Designing an antibody against a DUF1654 protein

A tryptophan on a strand marks this site on a DUF1654 domain-containing protein from Gammaproteobacteria. The site also takes in several hydrophobic side chains and a glutamate-rich stretch of helix.

The target sequence is MSAQFKAAASYQQLSRRIQQQIARARDREQFAVTVYRFDEDDPAAWERMLGEFEELDYVSVSRVGVAEALITWNAAEAEAAS

The binder, an antibody Fv, starts as VH: EVQLVQSGAEVKKPGASVKVSCKASGYDITTYEHHWVRQAPGQGLEWIGGIHLLLEIIYYRRKFQGRVTMTADTSTSTVYMELSSLRSEDTAVYYCARESGLFRGGKNALDYWGQGTLVTVSS VL: DVQVTQSPSSLSASVGDRVTITCRSSQSLLDSKKKNRFSWYLHKPGKAPQLLIYDATTRASGVPDRFSGSGSGTDFTLTISSLQPEDFATYYCLQKGGMPWTFGQGTKVEIK

Structure prediction before any mutation:
Amino acid sequence: MSAQFKAAASYQQLSRRIQQQIARARDREQFAVTVYRFDEDDPAAWERMLGEFEELDYVSVSRVGVAEALITWNAAEAEAAS
Amino acid sequence: EVQLVQSGAEVKKPGASVKVSCKASGYDITTYEHHWVRQAPGQGLEWIGGIHLLLEIIYYRRKFQGRVTMTADTSTSTVYMELSSLRSEDTAVYYCARESGLFRGGKNALDYWGQGTLVTVSS
Amino acid sequence: DVQVTQSPSSLSASVGDRVTITCRSSQSLLDSKKKNRFSWYLHKPGKAPQLLIYDATTRASGVPDRFSGSGSGTDFTLTISSLQPEDFATYYCLQKGGMPWTFGQGTKVEIK
């Protein structure tokens, strides 16, 4: 399996895992998840995933370790200035 | 194949409400933002607001706040916009659009649009 | 609010002409990852708007090579290198660098 294909597969697995964590947090009315990079996860896929959350205006990412991050978001209506 | 198919044209009287639907196919609506944009006759495009279903983030442009509600039904892959207390200046074509979302590299663009829904407000 | 001023408001051109449309933002649209929160759209009456360029310079999938975007920060340009019959439309820029998101006023490109 090429490195490029292995990295893409790792990204998909990481994405699925994090989506399930967020869905469970929502079901419990929680607006935070702690996510982990496992040994089998590609480090580049991990950094790409955290970067995507960091680009969202209503989301905060706290990197509490090299393989651990706290993602929090605000489930509130935004009001545009005008 | 990504598609957004909107409900048909509506004719409404002032003071009424309208609810426009936008049925998505070819992707999971929960990981994308969906936005509503309108164009009144002879005018440019105007952003109304957007919603991210997975994160439950909703935002409305201030001029519409209090009159607009955005919702979705994940079981039917449909997003909705409801606009109440209609006025003649709300006559416009209303578009839904998808922004490339989380788990897709994050994007600053509305990459797929519905065909538009004409809402006419007249007495 | 972030202001986006698009020019010209309209132009007349012939098939084969080079067309240039500009947008200027009242504040920088460059984010912390050095991406511009800026895009270009094409809109024909009776049709949905179509994404042409995102991140200021990146062509969307299926958009012909004659469309190119340039600029960064506050000044952005859409260029059509050789106008085709299907390119007669109204063009809009969109800024997403600040809320509310705002479109330029539009540039109507008409056949001469």
């Amino acid at each position: 399996m090429s490195a490029q294909f292995k990295a893409a597969a790792s990204y998909q697995q990481l994405s699925r895992r994090i989506q399930q964590q967020i869905a469970r947090a929502r079901d419990r009315e929680q607006f935070a998840v702690t996510v982990y990079r496992f040994d089998e996860d590609d480090p580049a896929a991990w950094e790409r995933m955290l970067g995507e959350f960091e680009e969202l205006d209503y989301v905060s990412v706290s990197r509490v370790g090299v393989a651990e991050a706290l993602i929090t978001w605000n489930a509130a209506e935004a009001e545009a200035a005008s | 194949e990504v598609q957004l198919v909107q409900s048909g044209a509506e004719v409404k009287k002032p003071g009424a409400s309208v609810k426009v639907s936008c049925k998505a196919s070819g992707y999971d609506i929960t990981t994308y933002e969906h936005h509503w944009v309108r164009q009144a006759p002879g005018q440019g495009l105007e952003w109304i607001g957007g919603i991210h279903l997975l994160l439950e983030i909703i935002y409305y442009r201030r001029k519409f706040q209090g009159r607009v509600t955005m919702t979705a039904d994940t079981s039917t892959s449909t997003v909705y916009m409801e606009l109440s207390s209609l006025r003649s200046e709300d006559t416009a074509v209303y578009y839904c659009a998808r922004e490339s979302g989380l788990f897709r590299g994050g994007k600053n663009a509305l990459d797929y649009w519905g065909q538009g829904t004409l809402v006419t407000v007249s007495s | 609010d972030v202001q986006v001023t698009q020019s010209p408001s309209s132009l007349s051109a012939s098939v084969g002409d080079r067309v240039t449309i500009t947008c200027r933002s009242s504040q920088s649209l460059l984010d912390s990852k050095k991406k511009n929160r800026f895009s270009w759209y094409l809109h024909k009456p009776g049709k949905a708007p179509q994404l042409l360029i995102y991140d200021a310079t990146t062509r969307a999938s299926g958009v012909p090579d004659r469309f190119s975007g340039s600029g960064s920060g506050t000044d952005f340009t859409l260029t059509i290198s050789s106008l085709q019959p299907e390119d007669f439309a109204t063009y809009y820029c969109l800024q997403k660098g600040g809320m509310p998101w705002t479109f330029g006023q539009g540039t109507k490109v008409e056949i001469k």

Binder residues carry H: or L: for the heavy or light chain, target residues have no prefix, and numbering is sequential along each chain. Every structure and outcome here is computed, and none has been measured experimentally.

Does combining H:L53V, H:L55I, H:I58F and L:P100K enhance predicted binding? No, it reduces it. Originally H:Leu55 rests against Ile22 and Trp73, while the other three residues only graze the target. The variant has no reliable pose, so contacts cannot say which mutation is responsible. The starting design remains the running best, and only improvements are carried forward.

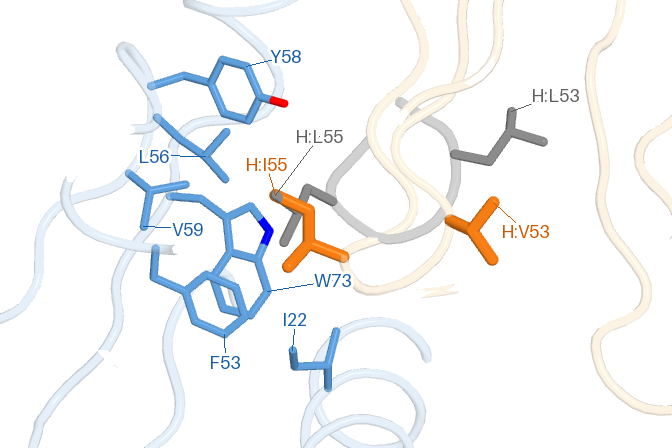
H:L55I and H:L53V near Ile22, Phe53 and Trp73, with old side chains gray, new ones orange and target residues blue. The close-ups each come from a single predicted structure, whose polar contacts are dashed; only those that persist from model to model count as bonds in the text.

Does L:M99A make the modelled association less stable? No, stability is about the same. L:Met99 lies against Ala80, whereas alanine just brushes Ala81, suggesting that the long side chain adds little here. Methionine stays.

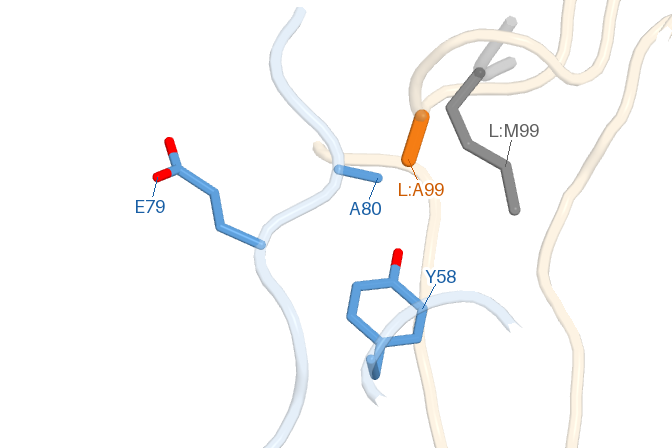
L:M99A beside Tyr58, Glu79 and Ala80.

Could H:T31N cost the binder some of its predicted grip? No, the grip stays as before. Asparagine gives up most of threonine's contact with Gln19, while H:Arg104 gains a backbone hydrogen bond to Tyr11. The changes may offset each other, and the mutation is not kept.

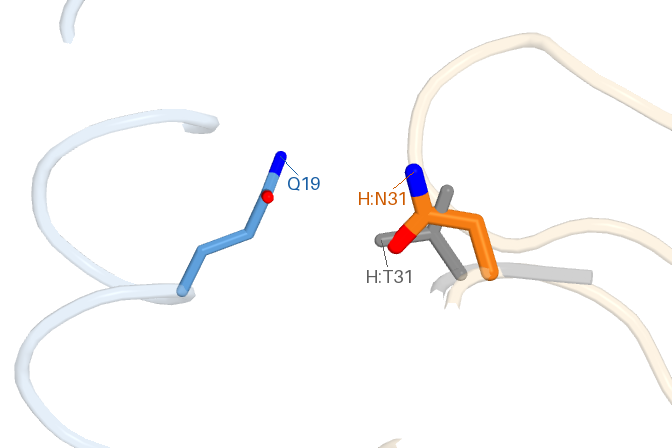
H:T31N beside Gln19.

Would H:H52L strengthen the modelled grip? Yes, it strengthens predicted binding and joins the running best. The histidine, in the second heavy-chain binding loop (CDR-H2), has no lasting target contact, but leucine reaches Leu56. Pairing two nonpolar side chains plausibly explains the gain, though L:Met99 also picks up contact with Asp57.

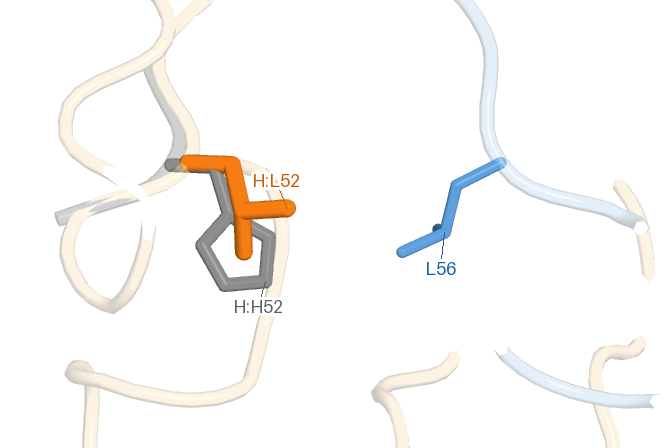
H:H52L beside Leu56.

Is predicted binding preserved with H:L102W and H:G106H? No, it is reduced. In CDR-H3, H:Leu102 nestles against Glu52, Phe53 and Leu56, while H:Gly106 makes no consistent contact. Both replacements add bulk and might crowd or reshape the loop, but the variant cannot be placed well enough to tell.

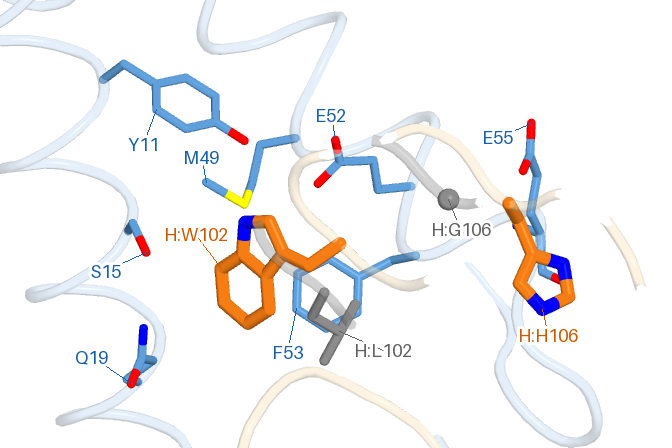
H:L102W and H:G106H near Met49, Glu52 and Phe53.

Does H:L55F enhance predicted binding? Yes, it does, and the variant becomes the running best. Phenylalanine keeps leucine's contacts with Ile22 and Trp73 and extends to Phe53, Leu56 and Val59. The larger ring probably fills this hydrophobic pocket better, outweighing the loss of backbone hydrogen bonds from this position to Trp73 and from H:Phe103 to Tyr11. H:Leu54 also gains contact with Gln19 and a backbone hydrogen bond to Arg26.

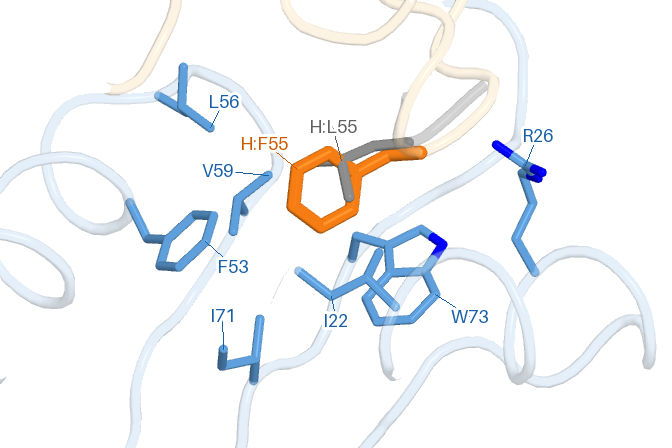
H:L55F among Ile22, Phe53, Leu56, Val59 and Trp73.

Do H:F55D and L:P100E make the modelled association less stable? Yes, far less stable, and no dependable pose emerges. Acids replace both the pocket-filling ring and a CDR-L3 proline that touches Ala80. Burying charge among nonpolar residues is costly, so the aspartate is the likelier cause, although it is not tested alone.

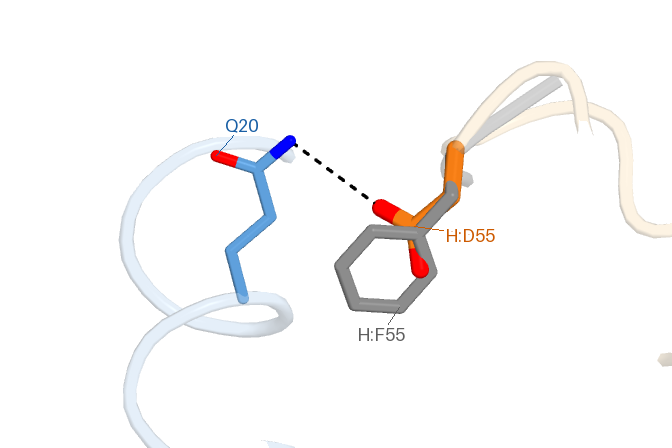
H:F55D near Gln20, with the old binder laid onto the new pose.

Could H:L102H and H:K107H cost the binder some grip? Yes, the predicted grip loosens. H:His102 keeps Leu56 but lets go of Glu52 and Phe53, and neighbouring H:Phe103 loses Tyr11, Ser15 and Met49. Neither residue at H:107 steadily engages the target, which points to the more polar histidine being a poor substitute for H:Leu102.

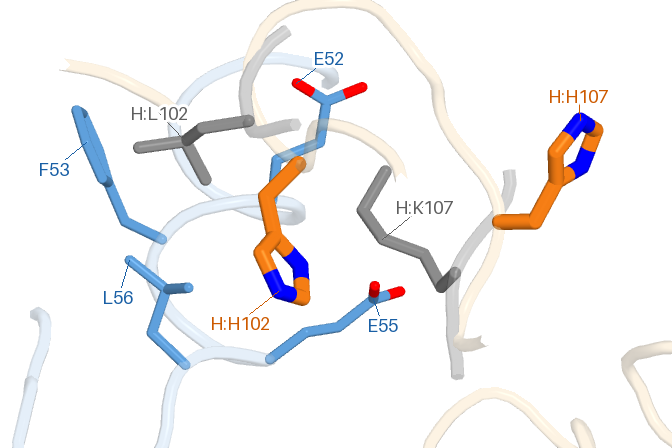
H:L102H and H:K107H near Glu52, Phe53, Glu55 and Leu56.

Would L:K33A strengthen the binder's hold? No, predicted binding stays roughly where it was, and lysine is retained. This CDR-L1 mutation removes a salt bridge to Glu54 and most contact with Glu55, while H:Phe55 gains a backbone hydrogen bond to Trp73. The bridge may be worth little, as is common where water competes for the charges.

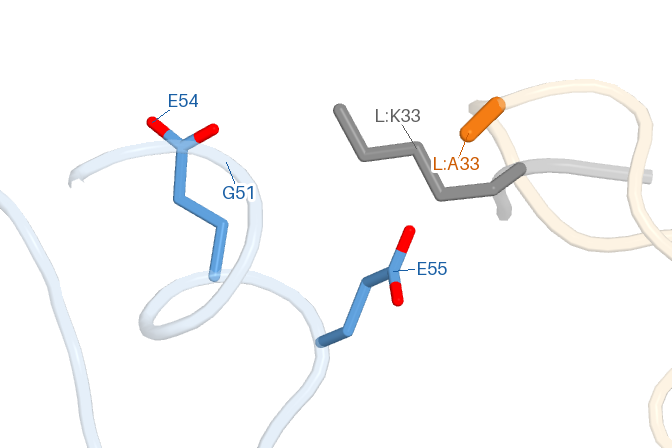
L:K33A near Gly51, Glu54 and Glu55.

Is predicted binding preserved with H:L102M and H:F103Y? No, it falls. Methionine keeps Phe53 and Leu56 but loses Glu52. Tyrosine hydrogen-bonds to Ser15 and Gln19, gives up phenylalanine's contacts with Met49 and Phe53, and switches its backbone bond from Glu52 to Arg48. The new polar contacts seem not to repay the lost packing, though either mutation could contribute.

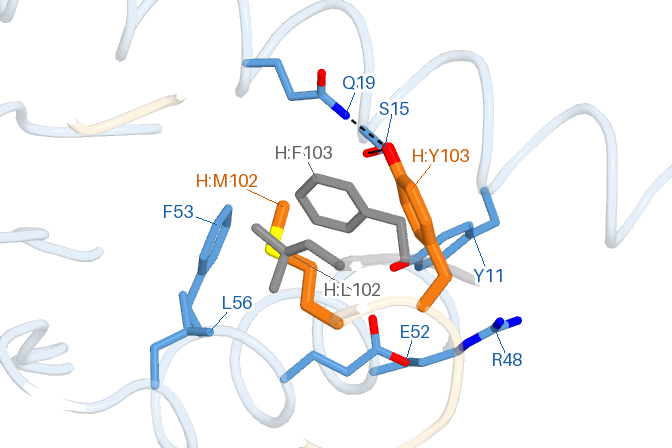
H:F103Y and H:L102M near Ser15, Gln19, Arg48 and Phe53.

Does pairing H:F55D with L:M99Q enhance predicted binding? No, it sharply reduces it, leaving the pose uncertain. The pocket loses its ring, and Ala80 loses its methionine partner. Since alanine was tolerated at L:99 and both aspartate variants fare badly, H:F55D is again the main suspect.

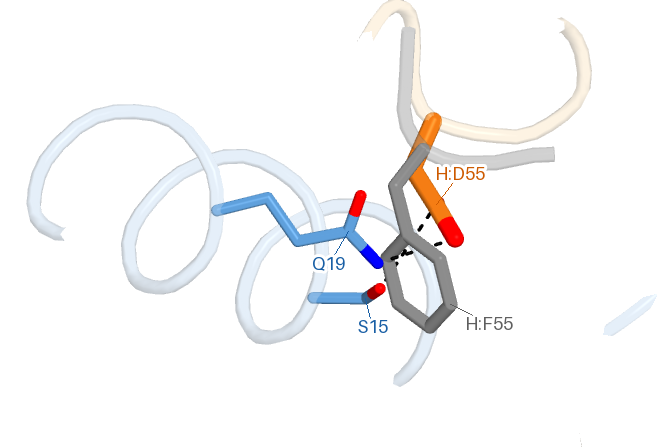
H:F55D near Ser15 and Gln19, with the old binder laid onto the new pose.

Do L:D31H and L:K34R make the modelled association less stable? No, it becomes more stable, and both are kept. L:Asp31 has no regular partner on the target, whereas histidine sits against Glu55 and hydrogen-bonds to it. H:Tyr59 also gains a hydrogen bond to the Asp57 backbone. Removing a negative charge near an acidic surface probably helps. Neither residue at L:34 makes steady contact, but a contribution from arginine cannot be excluded.

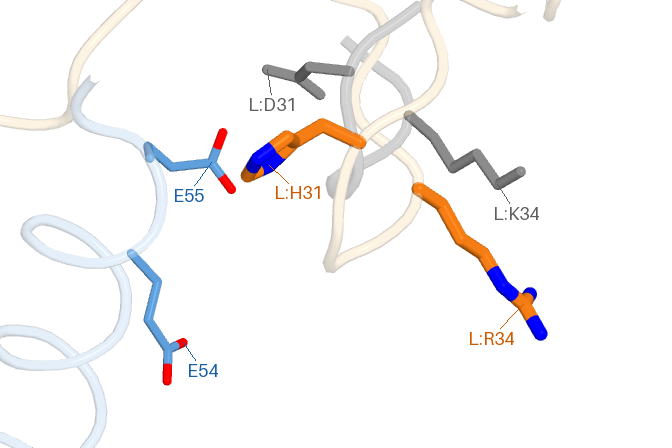
L:D31H and L:K34R near Glu54 and Glu55.

Could H:L54F and H:E56Y cost the binder some grip? Yes, the predicted grip loosens greatly. H:Phe54 adds Ile18 and Phe53 to leucine's contacts but loses the backbone hydrogen bond to Arg26, while H:Tyr56 leans on Arg26 as glutamate did. Elsewhere, H:Tyr59 parts from Asp57 and H:Phe103 from Gln19. The added rings may displace their neighbours, though the contacts do not fully explain so large a drop.

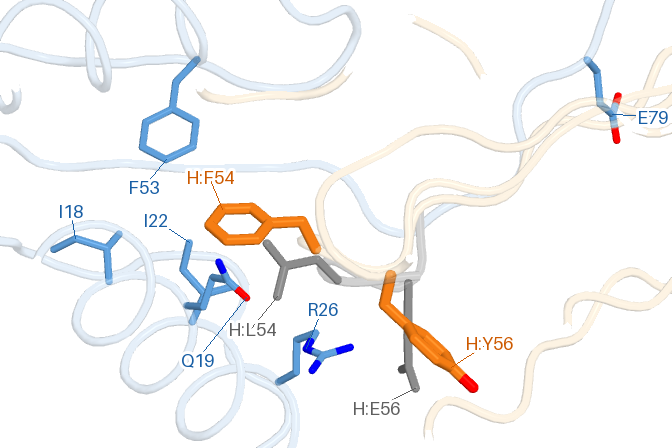
H:L54F and H:E56Y near Ile18, Ile22, Arg26 and Phe53.

Would H:F55V and H:Y59V strengthen the modelled grip? No, they weaken it severely, and the binder has no trustworthy placement. Valine is hydrophobic but probably too short to replace either H:Phe55 in the pocket or H:Tyr59 against Asp57 and Tyr58. The two losses cannot be separated.

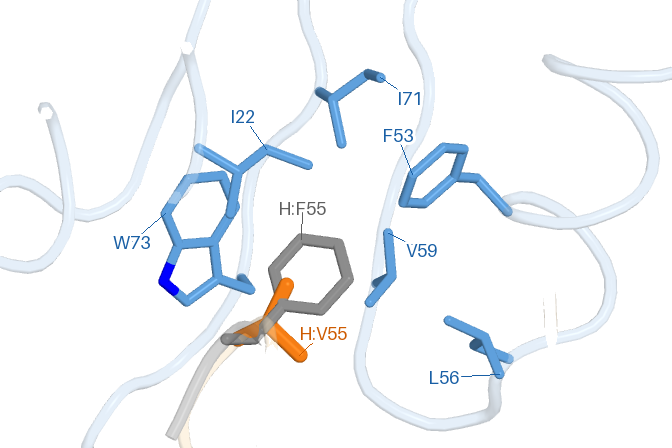
H:F55V among Ile22, Phe53, Val59 and Trp73.

Is predicted binding preserved with H:I57L and H:N108F? It is preserved and improved, so both enter the running best. H:Asn108 only skims Glu55, whereas phenylalanine lies against Glu52 and Glu55, perhaps covering their nonpolar stems. H:Leu57 trades isoleucine's contacts with Tyr58 and Trp73 for Ala75, and H:Tyr59 exchanges Asp57 for Ala78. Either mutation could supply the gain.

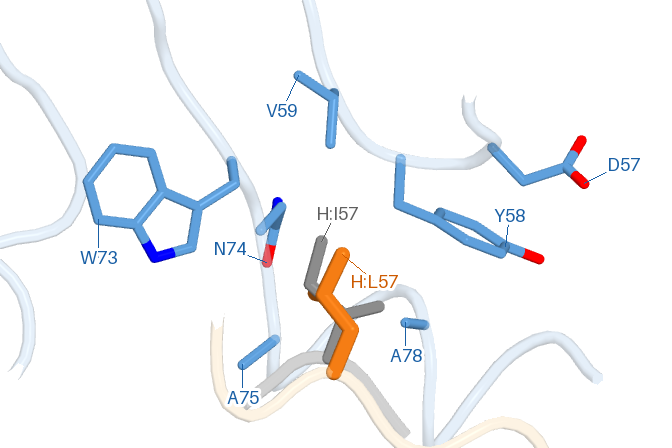
H:I57L near Tyr58, Trp73 and Ala75.

Does combining H:H34T, H:E56G, H:I58R and H:E99L enhance predicted binding? Yes, it does, and all four are kept. Glycine retains only a trace of glutamate's contact with Arg26, and H:Arg58 preserves the backbone hydrogen bond with Glu79. Positions H:34 and H:99 have no stable target contact before or after, while H:Phe55 gains a backbone bond to Trp73. Losing two acids and adding an arginine may suit this acidic site, but no single mutation can take the credit.

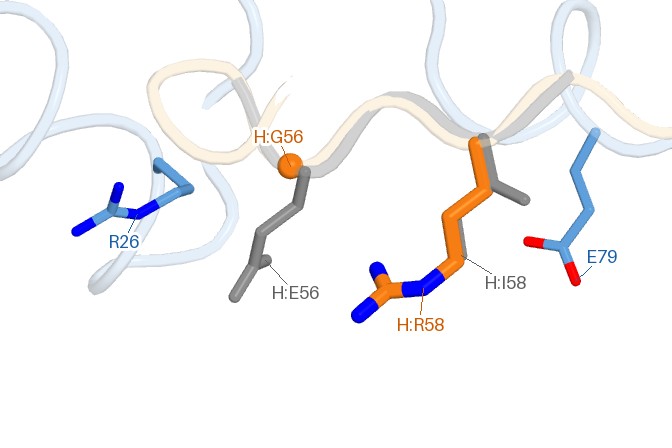
H:I58R and H:E56G near Arg26 and Glu79.

This variant is the best overall and is predicted to bind far better than the start. Its sequence is VH: EVQLVQSGAEVKKPGASVKVSCKASGYDITTYETHWVRQAPGQGLEWIGGILLLFGLRYYRRKFQGRVTMTADTSTSTVYMELSSLRSEDTAVYYCARLSGLFRGGKFALDYWGQGTLVTVSS VL: DVQVTQSPSSLSASVGDRVTITCRSSQSLLHSKRKNRFSWYLHKPGKAPQLLIYDATTRASGVPDRFSGSGSGTDFTLTISSLQPEDFATYYCLQKGGMPWTFGQGTKVEIK

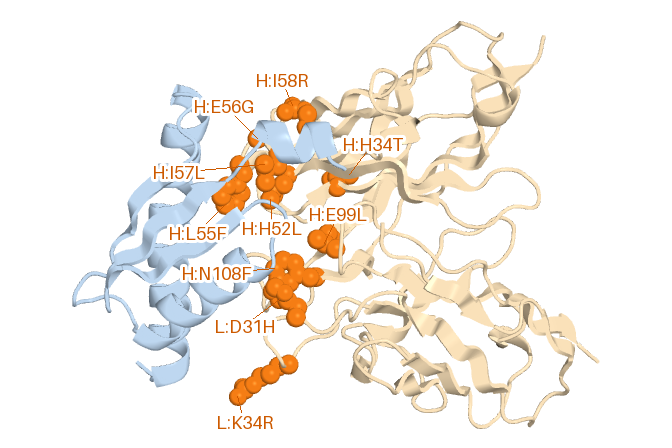
The final complex, with the target pale blue, the binder pale orange and side chains that differ from the start as orange spheres.

The predictions favor a hydrophobic centre built on CDR-H2 and CDR-H3. The clearest evidence, from single mutations, supports phenylalanine at H:55 in the pocket lined by Ile22, Phe53, Leu56, Val59 and Trp73, and leucine at H:52 against Leu56. H:Leu102 and H:Phe103 cover the adjoining surface around Met49 and Phe53, and every variant that alters them fares worse.

Around that centre, the predictions favor less negative charge on the binder, with L:His31 and H:Phe108 meeting Glu55, H:Tyr59 against Tyr58, and backbone hydrogen bonds to Arg26, Glu52 and Glu79. These preferences are less certain because the mutations came in groups. Positions H:31, L:33 and L:99 tolerate the single substitutions tried. With the same caution about grouped mutations, the predictions argue against an acidic or beta-branched residue at H:55, larger or more polar residues at H:102 and H:103, and aromatic rings at H:54 and H:56 together.